Client: How does a binder hold a surface where acidic and basic side chains crowd around a few nonpolar patches? My target is a bleomycin resistance protein from Bacteroidota, and my binder is a nanobody.

Target: MLQTAIPILASLNAEETIQFYTEKLGFTSVANWDGYLIFNRDNITIHLWPTDDPEIPKNTGCYINVTEVDKLYAEYTPKGVVHPNGKLKDMPWRRRQFSILDNNGNIIHFGEDILGAV

Starting binder: EVQLVESGGGLVQPGGSLRLSCAASGVSSSNSFMGWFRQAPGKGREFVATHTITARRDRTNYADSVKGRFTISRDNAGNSVYLQMNSLRAEDTAVYYCLFEDLDDYYDDYSYDYWGQGTQVTVSS

The two are predicted to dock like this:
């Protein structure tokens, strides 16, 4: 039986990415293996592989299921990371979500099931 | 043009209370993200309390450090937001900022956030 999935995104600079994910997104840096990065926050693990092609991160992203999405949005708003077209919104497919853009250009969506929201 | 006017800051002793006000003009209340953020000296700006309105519902949220002590509210007739701060502690000393964000702006490459100029809250014996 399947257990979990770990998104693998792309990193253009390990030191800048570590700073961004820890200081802006509240992740813990777990590993840096020659620029291959591993971060944890809550029950989520994210990997990033090193690339020098800036177009790769621009086309890479993931979707993360969350609880209390409005509270996470409030945490990220003063960090300046919310994607300008990814503001907090109730989507037609019954998800309440927003999006951030990381320092490399990867897009990360955070969504909560509307039926479970208060 | 959106304008935010903050008031109600000041000097207060530990355990005291303050009420912050943010009057917003030029805004719609149909889909909005409004609230209070604070910045202590040498720190980044952090979330305190927010009130989100969407077509389907509204929500309030509090930072864990203020839950049970602070209450966000909104007047029914206008786009004014209030923060009642009770049981104040020295750690609550910061500049408090009001924020407004229009959640309906899907067509602009950049949504603009409106911040007030801030109001100083100082908790000291």
């Amino acid at each position: 039986m399947l257990q979990t999935a770990i998104p693998i995104l792309a990193s253009l600079n390990a030191e800048e990415t570590i700073q961004f994910y820890t200081e802006k997104l509240g992740f813990t840096s777990v590993a840096n293996w020659d620029g291959y990065l591993i971060f944890n926050r809550d029950n989520i693990t994210i990997h990033l592989w090193p690339t020098d092609d800036p177009e790769i991160p621009k086309n890479t992203g993931c979707y993360i299921n969350v609880t209390e999405v409005d509270k996470l949005y409030a945490e990220y708003t003063p960090k300046g990371v919310v994607h300008p077209n990814g503001k907090l919104k109730d989507m037609p497919w019954r998800r309440r979500q927003f999006s951030i853009l990381d320092n490399n250009g990867n897009i990360i969506h955070f969504g909560e099931d509307i039926l479970g929201a208060v | 043009e959106v304008q935010l006017v903050e008031s109600g800051g000041g000097l207060v002793q530990p355990g005291g209370s303050l009420r912050l006000s943010c009057a917003a003009s030029g805004v719609s209340s149909s889909n909005s993200f409004m609230g209070w953020f604070r910045q202590a000296p040498g720190k980044g700006r952090e979330f305190v309390a927010t009130h989100t309105i969407t077509a389907r519902r509204d929500r309030t949220n509090y930072a864990d450090s203020v839950k049970g002590r602070f209450t966000i509210s909104r007047d029914n007739a206008g786009n004014s937001v209030y923060l009642q701060m009770n049981s104040l502690r020295a750690e609550d000393t910061a500049v408090y900022y009001c924020l407004f964000e229009d959640l309906d702006d899907y067509y602009d490459d950049y949504s603009y956030d409106y911040w007030g100029q801030g109001t100083q809250v100082t908790v000291s014996s």

Consultant: It has to find partners for the polar groups it buries while fitting those patches. Every structure and outcome here is computed, with no affinity measured. Numbering runs sequentially along each chain, without an antibody scheme.

At the start, the binder's F33, F37, R45 and F47 cover the target helix bearing K71, Y73, A74 and P78. CDR2 meets the target's charged D70, D90, R96 and E112, while CDR3 reaches its Y73, P84, K87 and K89. Each round changes the parent, meaning the best design so far.

Client: What is the expected effect of E101D+Y106D on binding?

Consultant: Essentially none is expected, so the parent stays. In CDR3, the shorter D101 keeps the hydrogen bond to target Y73 and the salt bridge to K87, but no longer packs against that lysine. D106 trades packing on target K89 for a salt bridge, and binder L103 gains contact with Y73. These gains and losses may cancel.

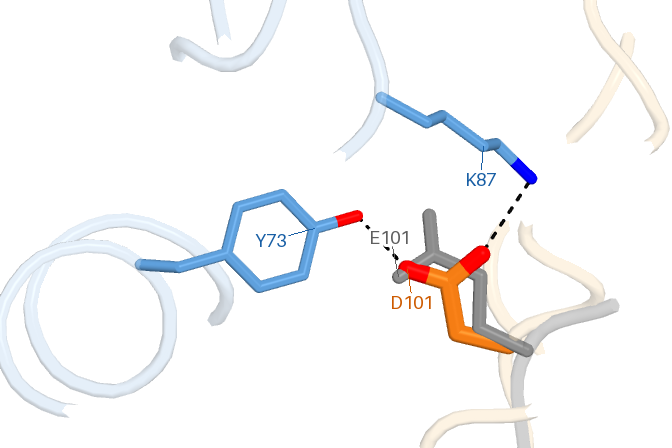
E101D beside target Y73 and K87, with the old side chain gray, the new one orange and target residues blue. Dashes in these pictures mark polar contacts in a single prediction; the text counts only contacts that most of the models share.

Client: Is F33R+D108L tolerated without loss of affinity?

Consultant: No, predicted affinity falls sharply, and no reliable pose emerges. F33 in CDR1 lies against target Y73 and A74, whereas D108 in CDR3 only grazes target N85. Putting a charge on that nonpolar patch is the likelier problem, though the pair doesn't isolate it.

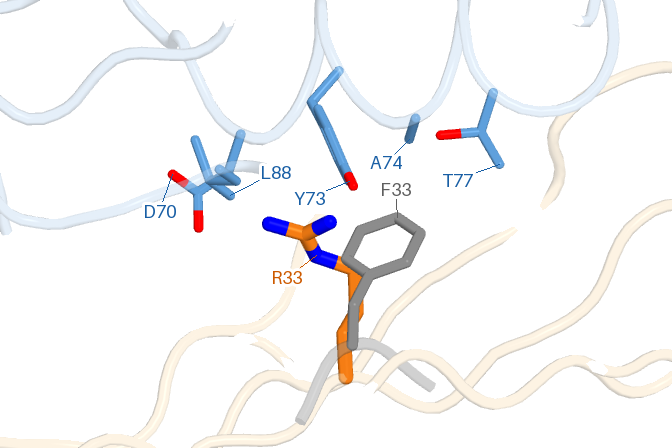
F33R, laid onto the parent's pose, with target D70, Y73, A74, T77 and L88.

Client: If the T50G variant were made, would it lose grip?

Consultant: Yes, its predicted grip loosens greatly, leaving its placement uncertain. T50 in CDR2 only brushes target A74, so direct contact doesn't explain this. Glycine may leave a cavity or make the backbone too flexible to support neighboring residues.

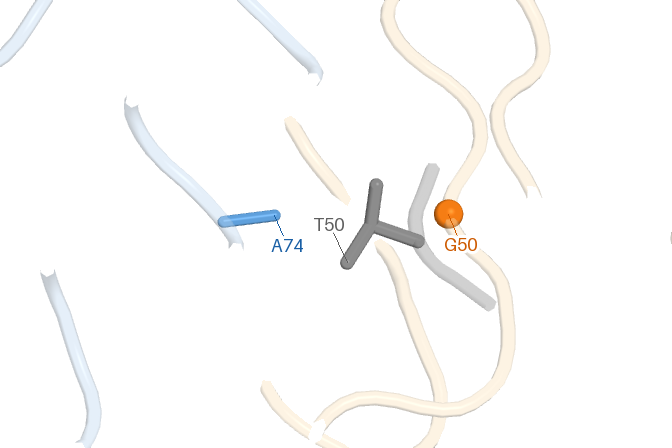
T50G beside target A74.

Client: Say whether T54V+R59I hurts or helps.

Consultant: It hurts badly in the prediction, with no dependable binding mode. In CDR2, T54 hydrogen-bonds to target D90 and R96, and R59 forms salt bridges with target D70 and E112, despite the like charge of R96 nearby. Valine and isoleucine can do neither, so they plausibly strand charged groups. Either change could be responsible.

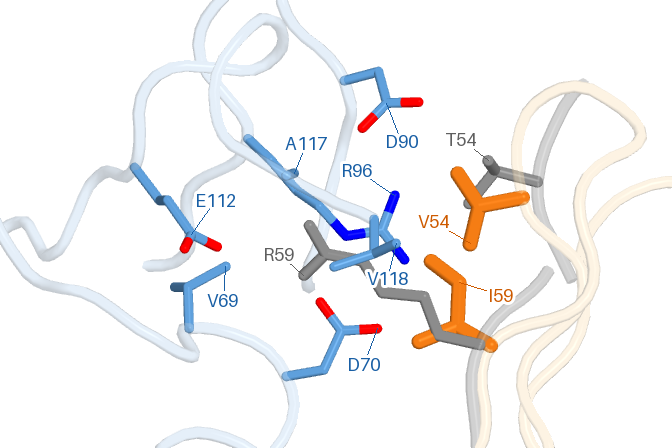
T54V+R59I, laid onto the parent's pose, with target residues including D70, D90, R96 and E112.

Client: Could D102S cost the binder some grip?

Consultant: No, the modelled grip tightens, and this becomes the parent. Both aspartate and serine at this CDR3 position make only marginal contact with target K87, so the contacts offer no explanation. Removing a charge from a very acidic loop might help it settle.

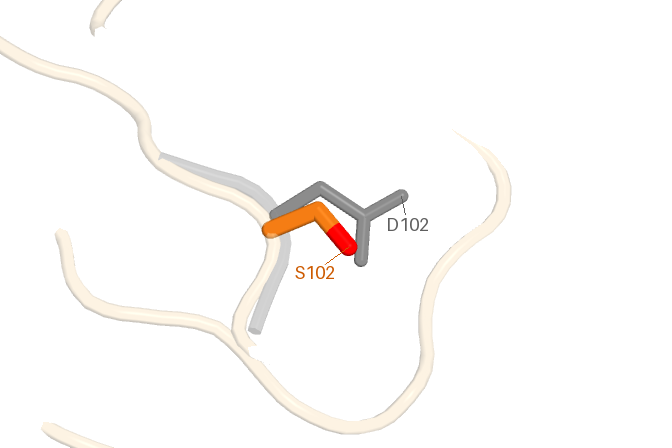
D102S, with no target residue close enough to be drawn.

Client: Would D105W strengthen the grip?

Consultant: No, it is predicted to weaken it, so we keep the parent. D105 in CDR3 forms a salt bridge with target K89. Tryptophan instead spreads across target N85, G86, K87 and K89, and binder R57 gains a backbone hydrogen bond with target R96. On this polar stretch, the charge pair seems worth more than broader contact.

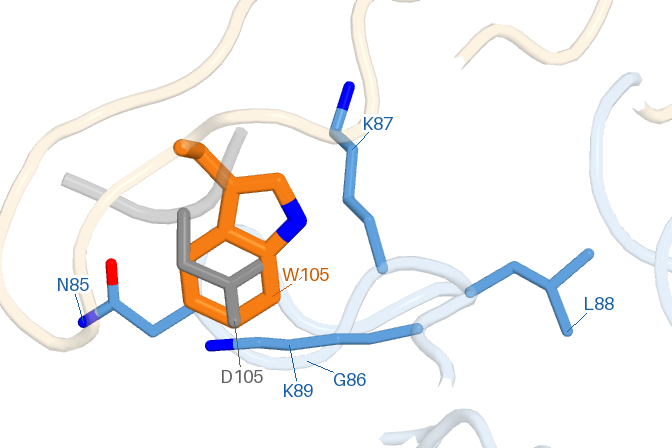
D105W against target N85, G86, K87, L88 and K89.

Client: In short, what should R59A+D113N do to binding?

Consultant: It is expected to change little, and the parent stands. Alanine gives up the bridges to target D70 and E112. In CDR3, N113 loses the bridge to target K87 and just skims T77. Binder E101 also loses its K87 bridge, and L103 leaves target L88. Meanwhile K87 gains a backbone hydrogen bond with binder S102 and packing from Y112. That rearrangement, or relief of the repulsion between R59 and target R96, may compensate.

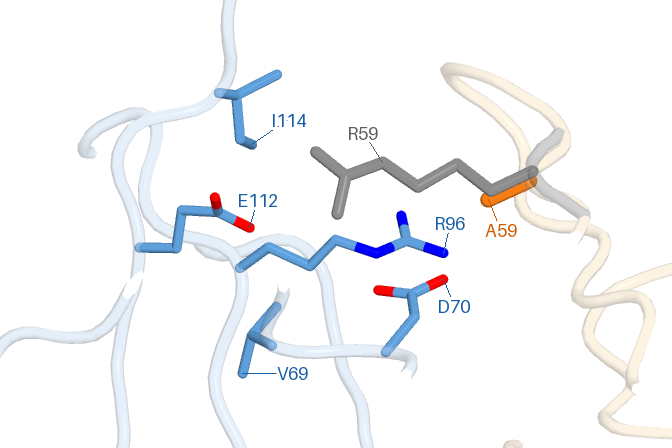
R59A near target V69, D70, R96, E112 and I114.

Client: Is R57S+D113R tolerated?

Consultant: Yes, and predicted affinity even improves, making this the parent. In CDR2, R57 has only glancing contact with target R96 and A117; serine removes a positive charge near R96 and hydrogen-bonds to it. R113 abandons the K87 bridge and rests on target T77, as binder W115 now does too. Target K87 loses its packing and bridge with binder E101, but gains a backbone hydrogen bond with D104 and packing from Y112. Either change could supply the benefit.

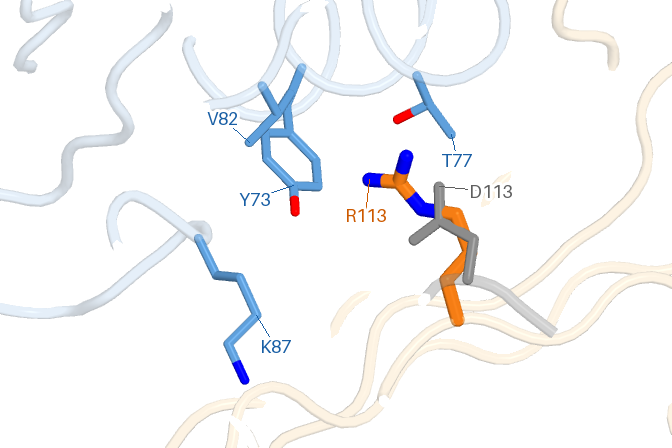
D113R with target Y73, T77, V82 and K87.

Client: Would an R56K+L103K variant lose its hold?

Consultant: Yes, the predicted hold is far looser, and no pose is trustworthy. R56 in CDR2 packs against target D90, and lysine keeps its charge without the flat guanidinium group. L103 in CDR3 lightly touches target Y73, K87 and L88, so lysine there might be repelled by K87. The two effects can't be separated.

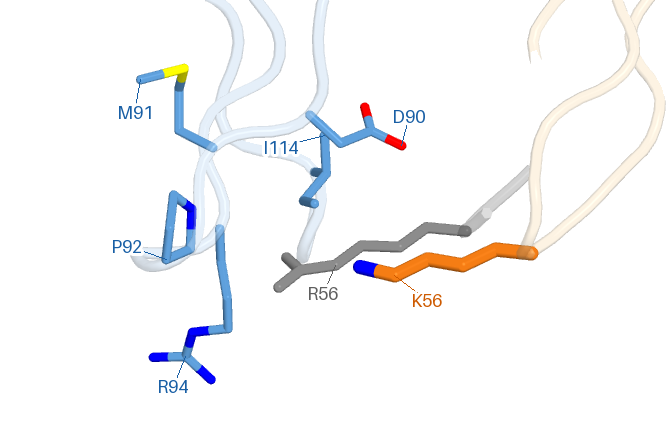
R56K, laid onto the parent's pose, near target D90, M91, P92, R94 and I114.

Client: Does R56T+Y112W help or hurt?

Consultant: It hurts predicted binding severely, again without a credible pose. Threonine is probably too short to replace R56 against target D90, while tryptophan enlarges the CDR3 ring that sits on target K87. Both pairs that replace R56 fare poorly, which casts suspicion on that loss without proving it.

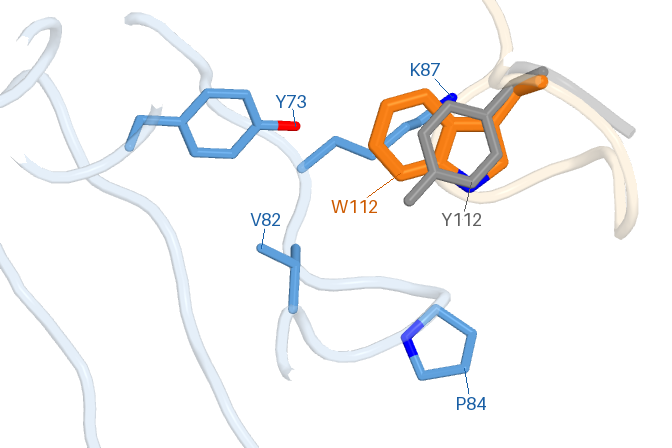
Y112W, laid onto the parent's pose, with target Y73, V82, P84 and K87.

Client: Could R59H+Y107L cost some grip?

Consultant: Yes, the computed grip loosens drastically, and the binder has no well-defined position. Histidine is shorter than R59 and mostly neutral, a poor substitute in the bridges to target D70 and E112. Yet alanine loses those too in an acceptable pair, so shape or the second change may matter. Y107 in CDR3 has a backbone hydrogen bond with target K87, which leucine might disturb by reshaping the loop.

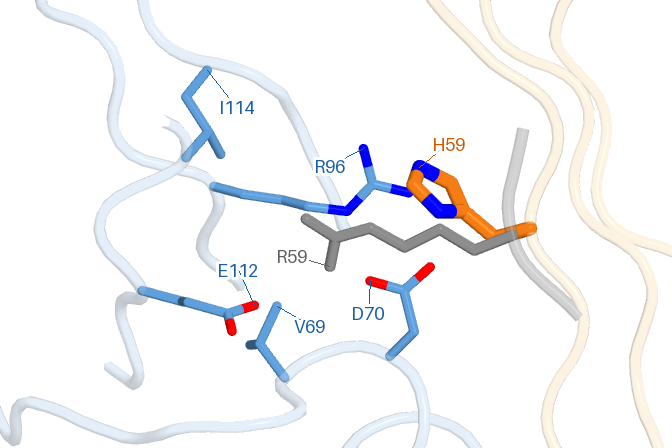
R59H, laid onto the parent's pose, among target V69, D70, R96, E112 and I114.

Client: Would E101D+Y112W strengthen the binder's hold?

Consultant: Yes, it strengthens predicted binding and becomes the parent. D101 keeps the hydrogen bond to target Y73, though it stops packing there, and binder F33 loses contact with target T77. W112 extends the tyrosine's contact with target K87 to V82 and P84. A larger ring plausibly suits that nonpolar surface, although neither change appears alone. Since tryptophan is acceptable here, R56T looks the likelier cause of the earlier loss.

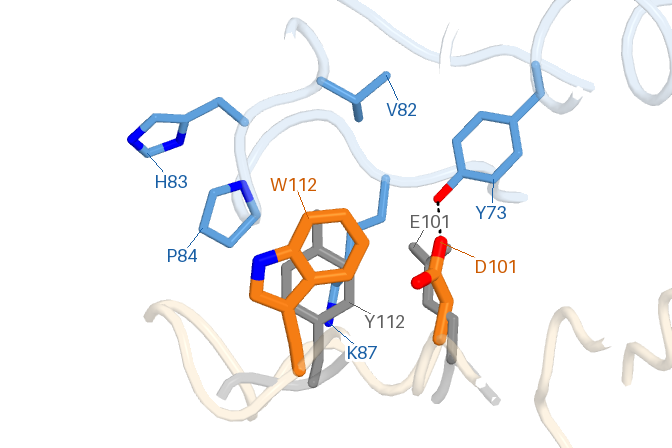
E101D+Y112W with target Y73, V82, H83, P84 and K87.

Client: What effect do you expect from Y106D+D108E?

Consultant: About none on predicted binding, so the parent is unchanged. Neither CDR3 position now makes lasting contact with the target, before or after the change. Binder R56 picks up packing on target I114, without evident benefit.

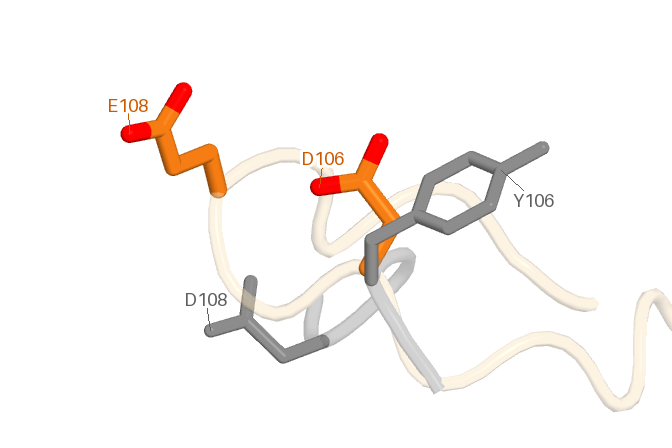
Y106D+D108E, with the parent laid onto the new pose and no target residue close enough to be drawn.

Client: Can the binder take S28T+Y106D without losing affinity?

Consultant: Yes, with computed affinity about the same, so it isn't carried forward. Position 28 in CDR1 and position 106 both lack a persistent target partner with either side chain, which probably explains the indifference.

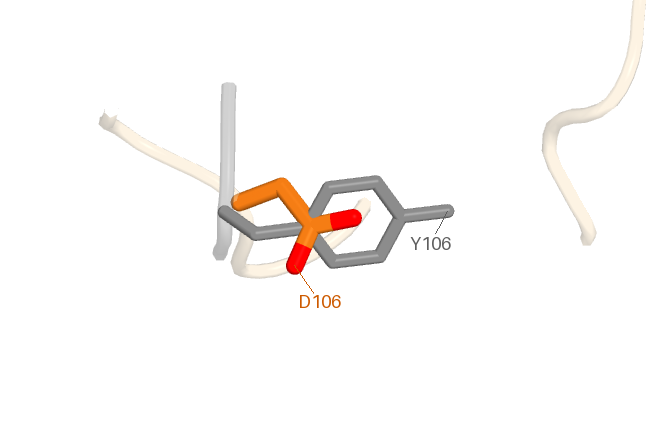
Y106D, with no target residue near enough to be drawn.

Client: If R59G+R113S were made, would its grip slip?

Consultant: Yes, the modelled grip slips a long way, with no convincing pose. Glycine removes the bridges to target D70 and E112 and the packing on R96, and may loosen CDR2. Serine probably can't match R113, which now both packs on target T77 and hydrogen-bonds to its backbone. Two separate supports are altered at once, so the blame is unclear.

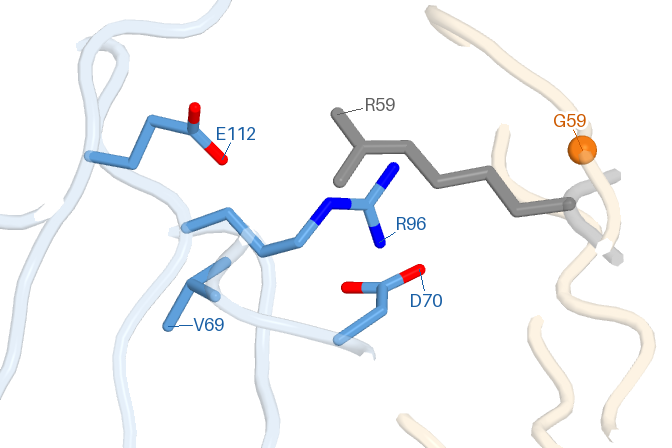
R59G near target V69, D70, R96 and E112.

Client: Say whether R59W+D105E helps or hurts.

Consultant: It hurts greatly by prediction, and the pose is unresolved. Tryptophan puts a rigid, bulky ring where R59 lies among target D70, R96 and E112. Glutamate keeps the charge of D105 but lengthens it, possibly misaligning the bridge to target K89. Crowding at 59 is plausible but untested alone.

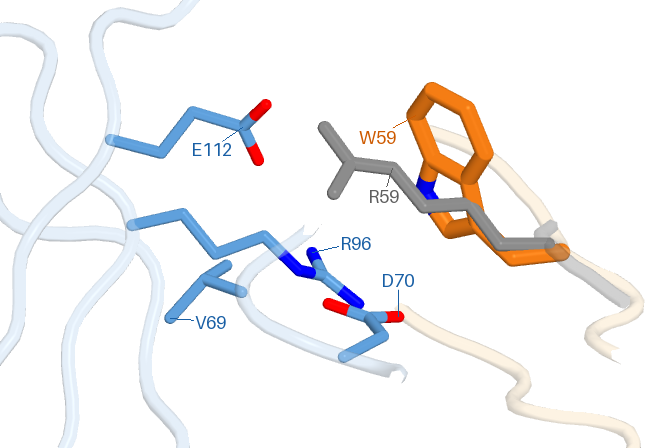
R59W, laid onto the parent's pose, among target V69, D70, R96 and E112.

Client: Which design comes out best overall?

Consultant: The one carrying R57S+E101D+D102S+Y112W+D113R. It is predicted to bind far better than the start, with a confidently modelled interface.

Final binder: EVQLVESGGGLVQPGGSLRLSCAASGVSSSNSFMGWFRQAPGKGREFVATHTITARSDRTNYADSVKGRFTISRDNAGNSVYLQMNSLRAEDTAVYYCLFDSLDDYYDDYSWRYWGQGTQVTVSS

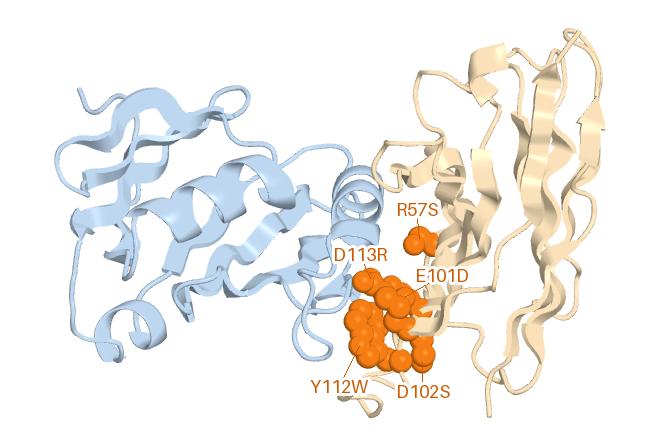
The final complex, with the target pale blue, the binder pale orange and side chains that differ from the start as orange spheres.

Client: So what does this target want from a binder?

Consultant: The predictions favor nonpolar cover for its helix: binder F33 and F47 over target Y73, A74 and K71, and F37, L99 and W115 around T77 and P78. Binder R113 also holds T77, D101 hydrogen-bonds to Y73, and D64 pairs with K71.

At the target's charged cluster, they favor small hydrogen-bonding side chains: binder T52 for D70, T54 for D90 and R96, and S57 for R96. Keep T50 and, provisionally, R56. Binder R59 bridges target D70 and E112, and alanine is its only replacement seen in a tolerated pair.

In CDR3, they favor serine at 102, aspartate at 105 for target K89, and a large aromatic at 112 over target V82, P84 and K87. That lysine can be held by packing and backbone hydrogen bonds without a salt bridge. Binder positions 28, 106 and 108 accept the polar replacements tried.

The predictions argue against glycine at 50 and against trading the D105 charge pair for bulk. More tentatively, since the evidence comes from paired changes, avoid a charge at 33, lysine at 103, and hydrophobic or ring-bearing replacements facing the charged cluster.